Biochemist: The target is a helix-turn-helix domain protein from Cyanophyceae: MNNKGHTSSDTTFGQRIQAQRVKKGHSQRSLAQLVGVHHTYLSKLENNSSAYPPKVAVIRQLAQHLKLDATELSYLAGRIPPEDAKVVAELAKLYQKKLPVLLRALKNKRLVGKILKEL

The starting nanobody is: QVQLQESGGGLVQPGGSLRLSCAASGFTISINAMGWFRQAPGKEREFVAASSSSGSSTNYADSVKGRFTISTDNAKNTVYLQMNSLNSGDTAVYYCAARRLFPGSISEAEEYAYWGQGTQVTVSS

Modelled complex:
Amino acid sequence: MNNKGHTSSDTTFGQRIQAQRVKKGHSQRSLAQLVGVHHTYLSKLENNSSAYPPKVAVIRQLAQHLKLDATELSYLAGRIPPEDAKVVAELAKLYQKKLPVLLRALKNKRLVGKILKEL
Amino acid sequence: QVQLQESGGGLVQPGGSLRLSCAASGFTISINAMGWFRQAPGKEREFVAASSSSGSSTNYADSVKGRFTISTDNAKNTVYLQMNSLNSGDTAVYYCAARRLFPGSISEAEEYAYWGQGTQVTVSS
Repeated sequence: MNNKGHTSSDTTFGQRIQAQRVKKGHSQRSLAQLVGVHHTYLSKLENNSSAYPPKVAVIRQLAQHLKLDATELSYLAGRIPPEDAKVVAELAKLYQKKLPVLLRALKNKRLVGKILKEL
Repeated sequence: QVQLQESGGGLVQPGGSLRLSCAASGFTISINAMGWFRQAPGKEREFVAASSSSGSSTNYADSVKGRFTISTDNAKNTVYLQMNSLNSGDTAVYYCAARRLFPGSISEAEEYAYWGQGTQVTVSS
């Protein structure tokens, strides 16, 4: 029978960090200590009850201790990592007024699929 | 055809250093995740190091943290593993691996779709 459990692509930020925390054998308290946050804040993140995405430093520490990809985790949390923000700034210098057109074109999933296949 | 080719292995004395290389073809490392795994005789393959697609985010197994450094050269489409302060516990075949676009855990071998054939590192006096 088909199990309706989550895949990695369907997982929320909170679900991803909770699942990996349990898999790595950390309590909320022990992981919070490693990351440098209070355990009640970590509980809020896991339960998706924080109003704002965590700071980049927190995301990076979570990725480090949970062995997750920091870039993917940032996007899952709703943040653009600083290194990608720099790339966007560089592209703005390179393409100037063409950049808004290119960004809006990337909303086309079929185009993105074709681009990714070439990479 | 994606191909990963490791090189740089060999025999080294305890406390010594080696630099492993993994040249990729048919695959752009700057937009994908790369990892190093190792397997000692009679043991399961274990995670060593991983680098994000940008190369700006790295992660290491606890046993190698502070001694090994993963890095990339995007112009040469090559990922490196600098191994310092080697000891006998580092003796293994080292494998370069590349993972799928939507990664899960960076430390699980099943997350990686492409593998090199390995290069032997032997630490002995």

Structural biologist: All structures and binding effects here are predicted by computation rather than measured.

Biochemist: Numbering each chain sequentially, what happens on changing the binder's serine 54 to proline in CDR2 and isoleucine 106 to methionine in CDR3?

Structural biologist: The pair is predicted to be severely damaging. Originally, Ser54 grazes target Glu83, while Ile106 lies against target Lys67, Leu68 and Asp69 and shares a backbone hydrogen bond with Lys67. The variant cannot be placed reliably, and neither replacement can be blamed alone.

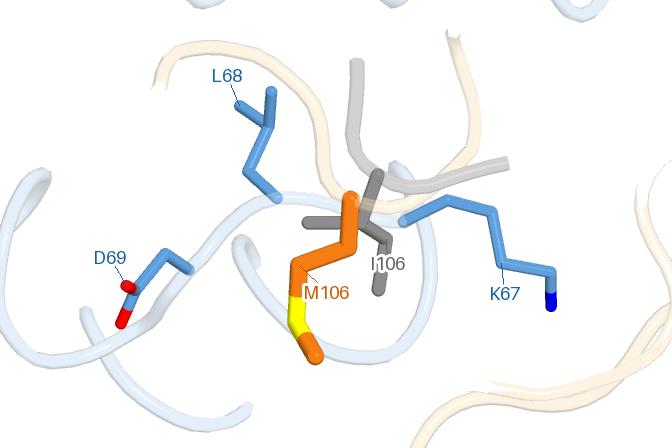
Isoleucine 106 to methionine, with the old side chain gray, the new one orange, and target Lys67, Leu68 and Asp69 blue. In every panel, a dashed line is a polar contact in that particular model; a bond that most other predictions lack is treated as absent in the text.

Biochemist: What about serine 105 to tyrosine, in CDR3?

Structural biologist: It is predicted to be neutral, so the starting design stays. Serine hydrogen-bonds to target Gln20; tyrosine bonds instead to target Arg16 and rests against Arg16, Gln20 and Leu68. The trade appears even.

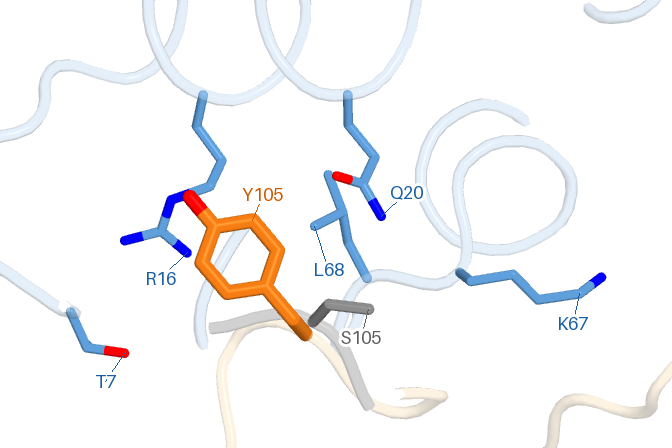
Serine 105 to tyrosine, beside target Arg16, Gln20 and Leu68.

Biochemist: And isoleucine 31 to glutamate, in CDR1?

Structural biologist: That is predicted to impair binding greatly. Ile31 leans on target Leu119, and with glutamate no dependable binding arrangement emerges. A charge probably suits this hydrophobic contact poorly.

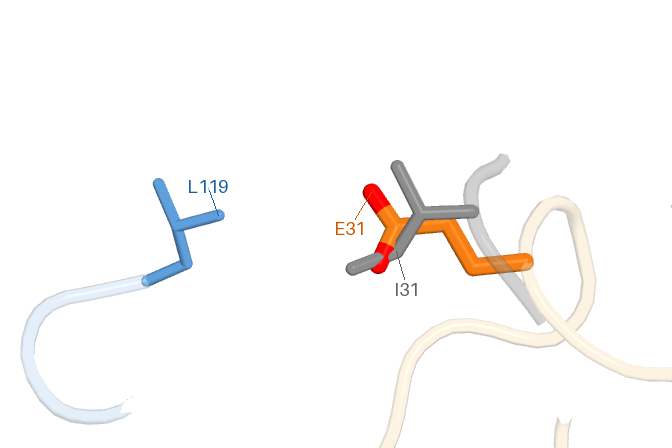
Isoleucine 31 to glutamate, near target Leu119.

Biochemist: How does asparagine 32 to tyrosine fare with isoleucine 106 to threonine?

Structural biologist: The variant is far inferior by the score, and its placement is uncertain. Asn32, in CDR1, has no consistent target partner. Threonine may offer too little nonpolar surface against target Lys67 and Leu68, but the bulky tyrosine could also be responsible.

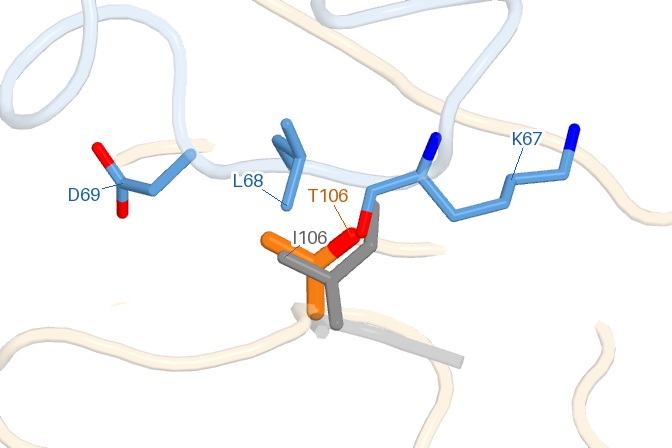
Isoleucine 106 to threonine, with target Lys67, Leu68 and Asp69.

Biochemist: What does serine 56 to arginine do in CDR2?

Structural biologist: It is predicted to destabilize the complex sharply. Ser56 hydrogen-bonds to target Glu83. Arginine might seem a natural partner for that acid, yet no convincing complex results, and the contacts do not explain why.

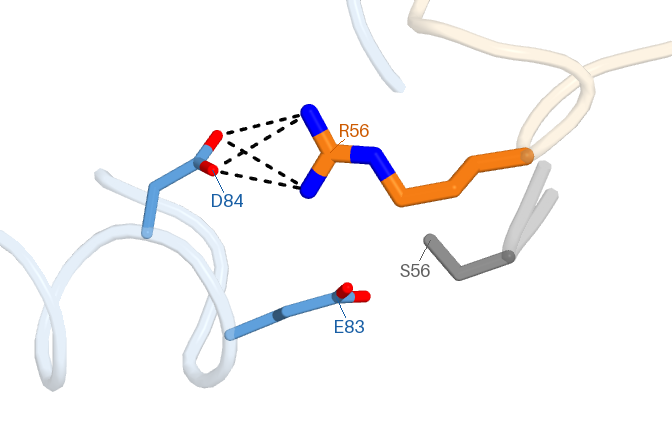
Serine 56 to arginine, near target Glu83 and Asp84.

Biochemist: And serine 105 to glutamine with serine 107 to asparagine, both in CDR3?

Structural biologist: Together they are predicted to be highly deleterious. The serines meet target Gln20 and Lys67, respectively. With the larger amides, the binder's position is too uncertain to reveal a cause.

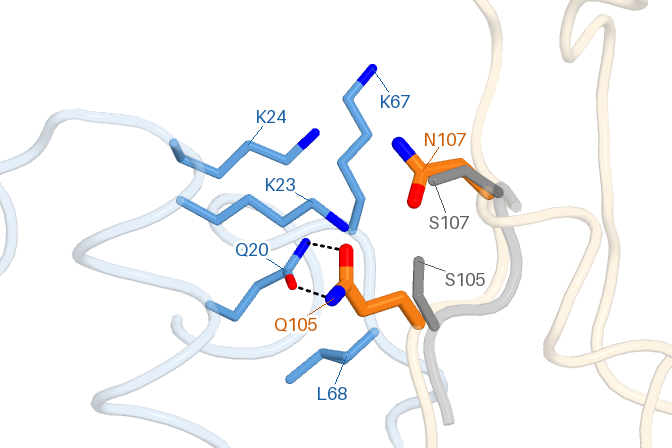
Serine 105 to glutamine and serine 107 to asparagine, near target Gln20, Lys24 and Lys67.

Biochemist: What about serine 105 to tyrosine with serine 107 to aspartate?

Structural biologist: This variant is predicted to improve binding and becomes the running best. Tyr105 covers target Arg16, Gln20 and Leu68. Asp107 keeps serine's contact with target Lys67 and adds a salt bridge to target Lys24, while the binder's framework Asp62 gains one to Lys67. Since tyrosine alone is neutral, the acid among these lysines probably makes the difference, perhaps with the ring's help.

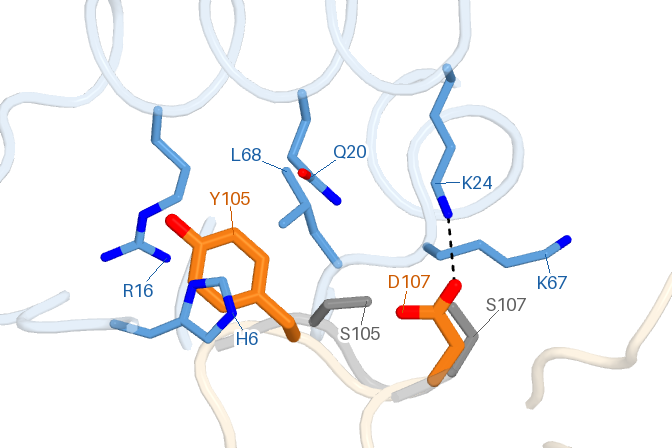
Serine 105 to tyrosine and serine 107 to aspartate, with target Arg16, Gln20, Lys24 and Lys67.

Biochemist: From there, what follows from serine 56 to lysine and asparagine 59 to alanine, in CDR2?

Structural biologist: They are predicted to be very damaging, leaving no trustworthy arrangement. Ser56 sits against target Glu83, and Asn59 hydrogen-bonds to target Lys67 and the backbone of Ala63 and Gln64. Alanine's side chain cannot make such bonds, though the arginine result makes lysine at 56 suspect too.

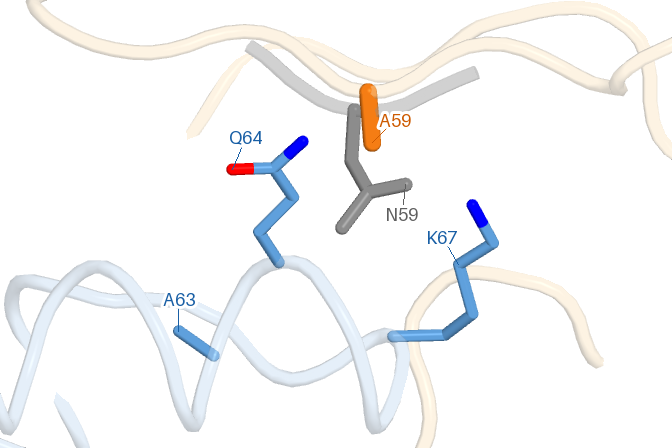
Asparagine 59 to alanine, beside target Ala63, Gln64 and Lys67.

Biochemist: How about proline 103 to glutamine and tyrosine 105 to leucine, in CDR3?

Structural biologist: By the score, that is inferior to the running best. Pro103 only brushes target Asp69 and Glu72, whereas Gln103 makes backbone hydrogen bonds to target Ser8 and Glu72. However, Leu105 hardly reaches the surface tyrosine covers. The Asp62 salt bridge also disappears, as does binder Thr58's backbone bond to target Gln64. These losses seem to outweigh the gains.

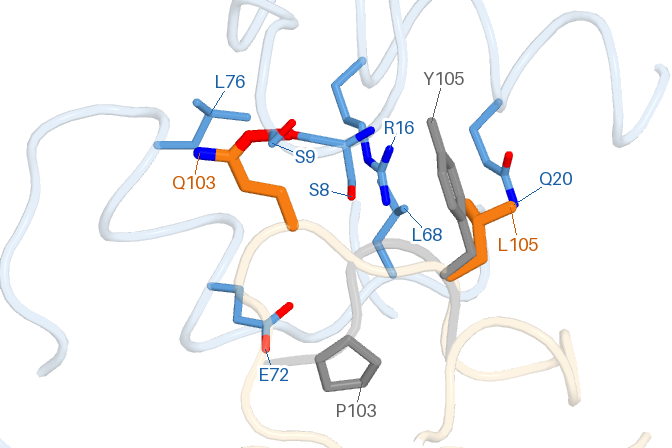
Proline 103 to glutamine and tyrosine 105 to leucine, near target Ser8, Arg16, Gln20 and Glu72.

Biochemist: And phenylalanine 102 to leucine with glycine 104 to serine, in the same loop?

Structural biologist: The pair is predicted to stabilize the complex, and both replacements carry forward. Leucine preserves phenylalanine's contacts with target Asp69, Thr71 and Glu72. Where glycine makes only glancing contacts, Ser104 forms a backbone-to-backbone hydrogen bond with Asp69, and binder Tyr105 gains a bond to target Arg16. Serine may steady the loop, though its effect cannot be separated from leucine's.

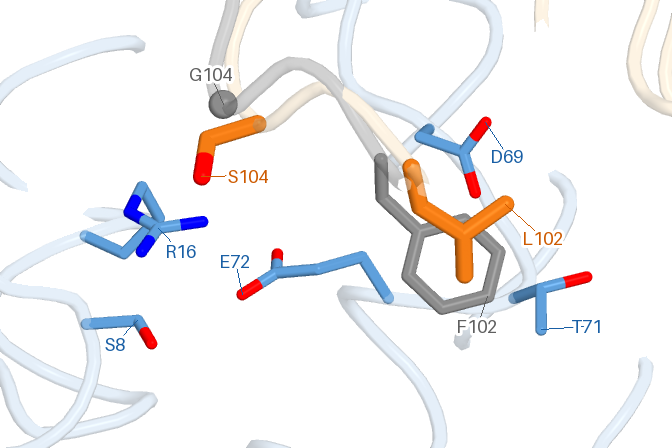
Phenylalanine 102 to leucine and glycine 104 to serine, with target Asp69, Thr71 and Glu72.

Biochemist: What does tyrosine 105 to lysine do?

Structural biologist: It is predicted to be tolerated, without gain, so tyrosine stays. Lysine still contacts target Gln20, but gives up Arg16 and Leu68 and approaches the target's like-charged Lys23. That this costs so little suggests the ring is not essential.

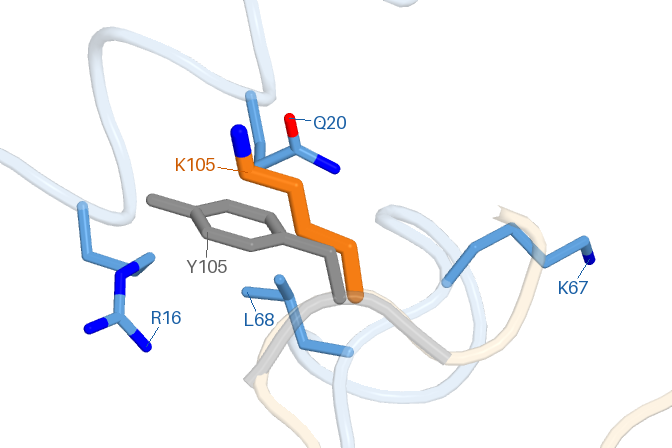
Tyrosine 105 to lysine, beside target Arg16, Gln20 and Leu68.

Biochemist: What about asparagine 59 to isoleucine with proline 103 to tyrosine?

Structural biologist: That combination is predicted to be strongly deleterious. Ile59 touches target Ala63, Gln64 and Lys67 without asparagine's hydrogen bonds. Tyr103 trades proline's contact with target Asp69 for faint ones with Thr7 and Glu72. Binder Tyr60 and Lys65 gain contacts with target Gln64, but binder Thr58 and Tyr105 lose hydrogen bonds. Losing the amide at 59 is a plausible cause, though not an isolated one.

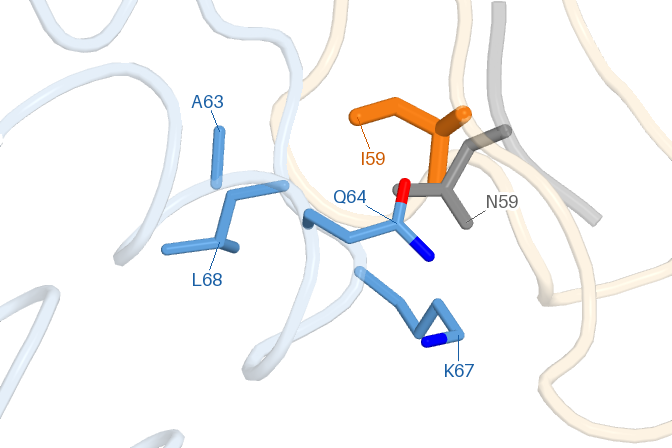
Asparagine 59 to isoleucine, with target Ala63, Gln64 and Lys67.

Biochemist: And leucine 102 to glycine with proline 103 to arginine?

Structural biologist: The predicted effect is neutral, leaving the running best unchanged. Glycine loses leucine's contacts, and Arg103 only skims target Gly5, Asp69 and Glu72. Binder Ile31 and Asn59 shed contacts too. Perhaps in compensation, target Asp69 gains a hydrogen bond from binder Asn32 and a salt bridge from binder Arg99.

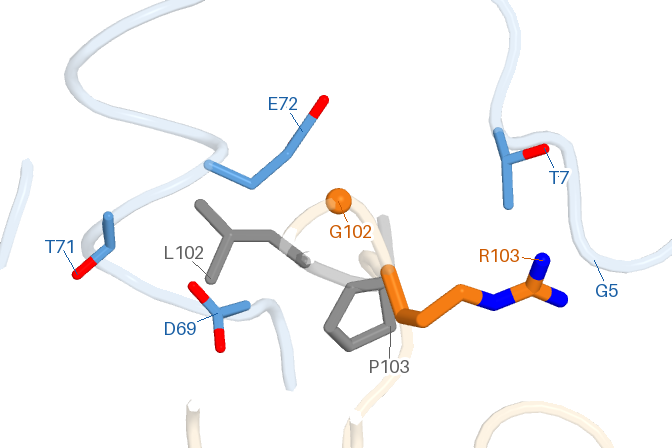
Leucine 102 to glycine and proline 103 to arginine, near target Asp69, Thr71 and Glu72.

Biochemist: In CDR2, how do serine 57 to arginine and asparagine 59 to aspartate fare?

Structural biologist: They are predicted to impair binding. Ser57 scarcely meets target Ala70, while arginine lies against target Arg60, pairing like charges. Asp59 forms a salt bridge with target Lys67 but cannot donate asparagine's hydrogen bonds to the target backbone. The binder's Asp62 bridge and Thr58 bond are also lost. Either replacement could be at fault.

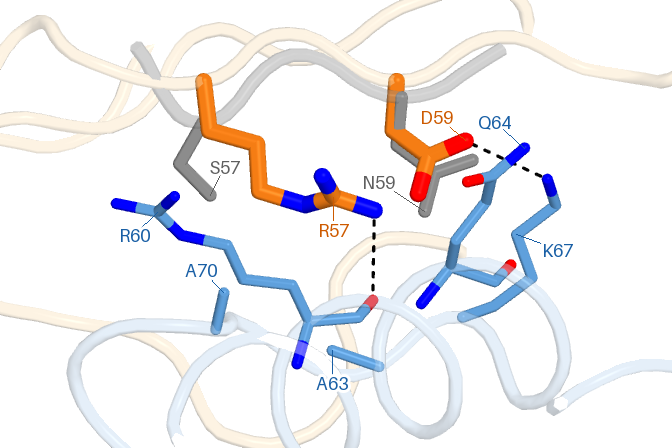
Serine 57 to arginine and asparagine 59 to aspartate, with target Arg60, Ala63, Gln64 and Lys67.

Biochemist: What about serine 56 to tyrosine?

Structural biologist: It is predicted to be advantageous and is kept. In the running best, Ser56 only grazes target Glu83, whereas tyrosine settles against it. Given arginine's result in the starting design, the benefit probably reflects a broad, uncharged ring more than size alone.

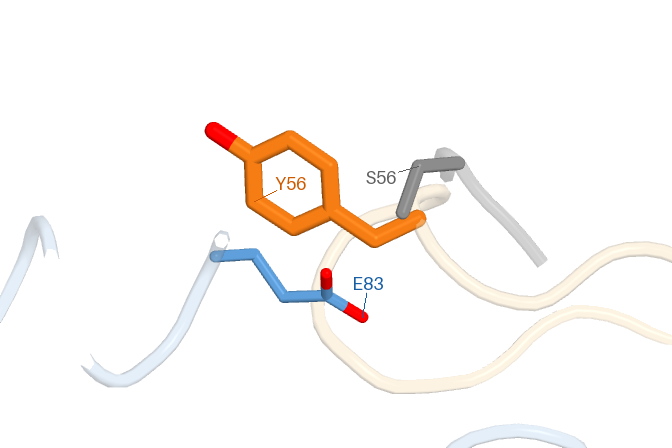
Serine 56 to tyrosine, beside target Glu83.

Biochemist: Which design is best overall?

Structural biologist: The one carrying Tyr56, Leu102, Ser104, Tyr105 and Asp107. It is far superior to the start by the score, with a confidently predicted interface: QVQLQESGGGLVQPGGSLRLSCAASGFTISINAMGWFRQAPGKEREFVAASSSSGYSTNYADSVKGRFTISTDNAKNTVYLQMNSLNSGDTAVYYCAARRLLPSYIDEAEEYAYWGQGTQVTVSS

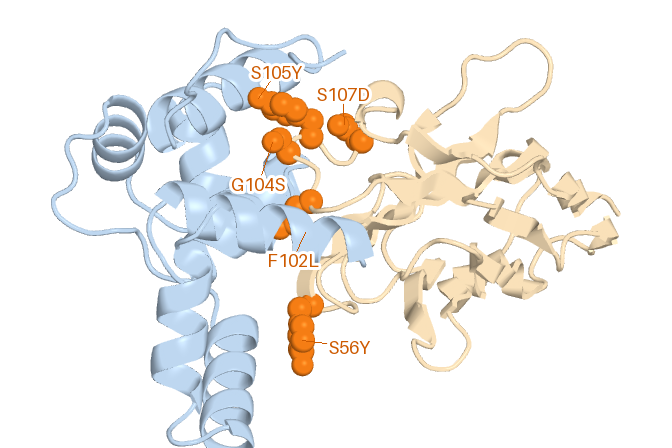
The final complex, with the target pale blue, the binder pale orange and the changed side chains as orange spheres.

Biochemist: So what does this target want from a binder?

Structural biologist: The predictions favor a grip centered on target Lys67, Leu68 and Asp69. On the binder, that means a hydrogen-bonding amide at 59, hydrophobic isoleucine at 106, and backbone bonds from 104 and 106. Acids at binder positions 62, 107 and 108 complement target Lys67, Lys24 and Lys23, respectively. Around that core, they favor a nonpolar residue at 31 against target Leu119 and tyrosine at 56 against target Glu83, while binder positions 102, 103 and 105 accept some variation.

They disfavor an acid at 31 and positive charge at 56. Asn59 and Ile106 look safest left alone, although every variant that replaces either also carries a second replacement.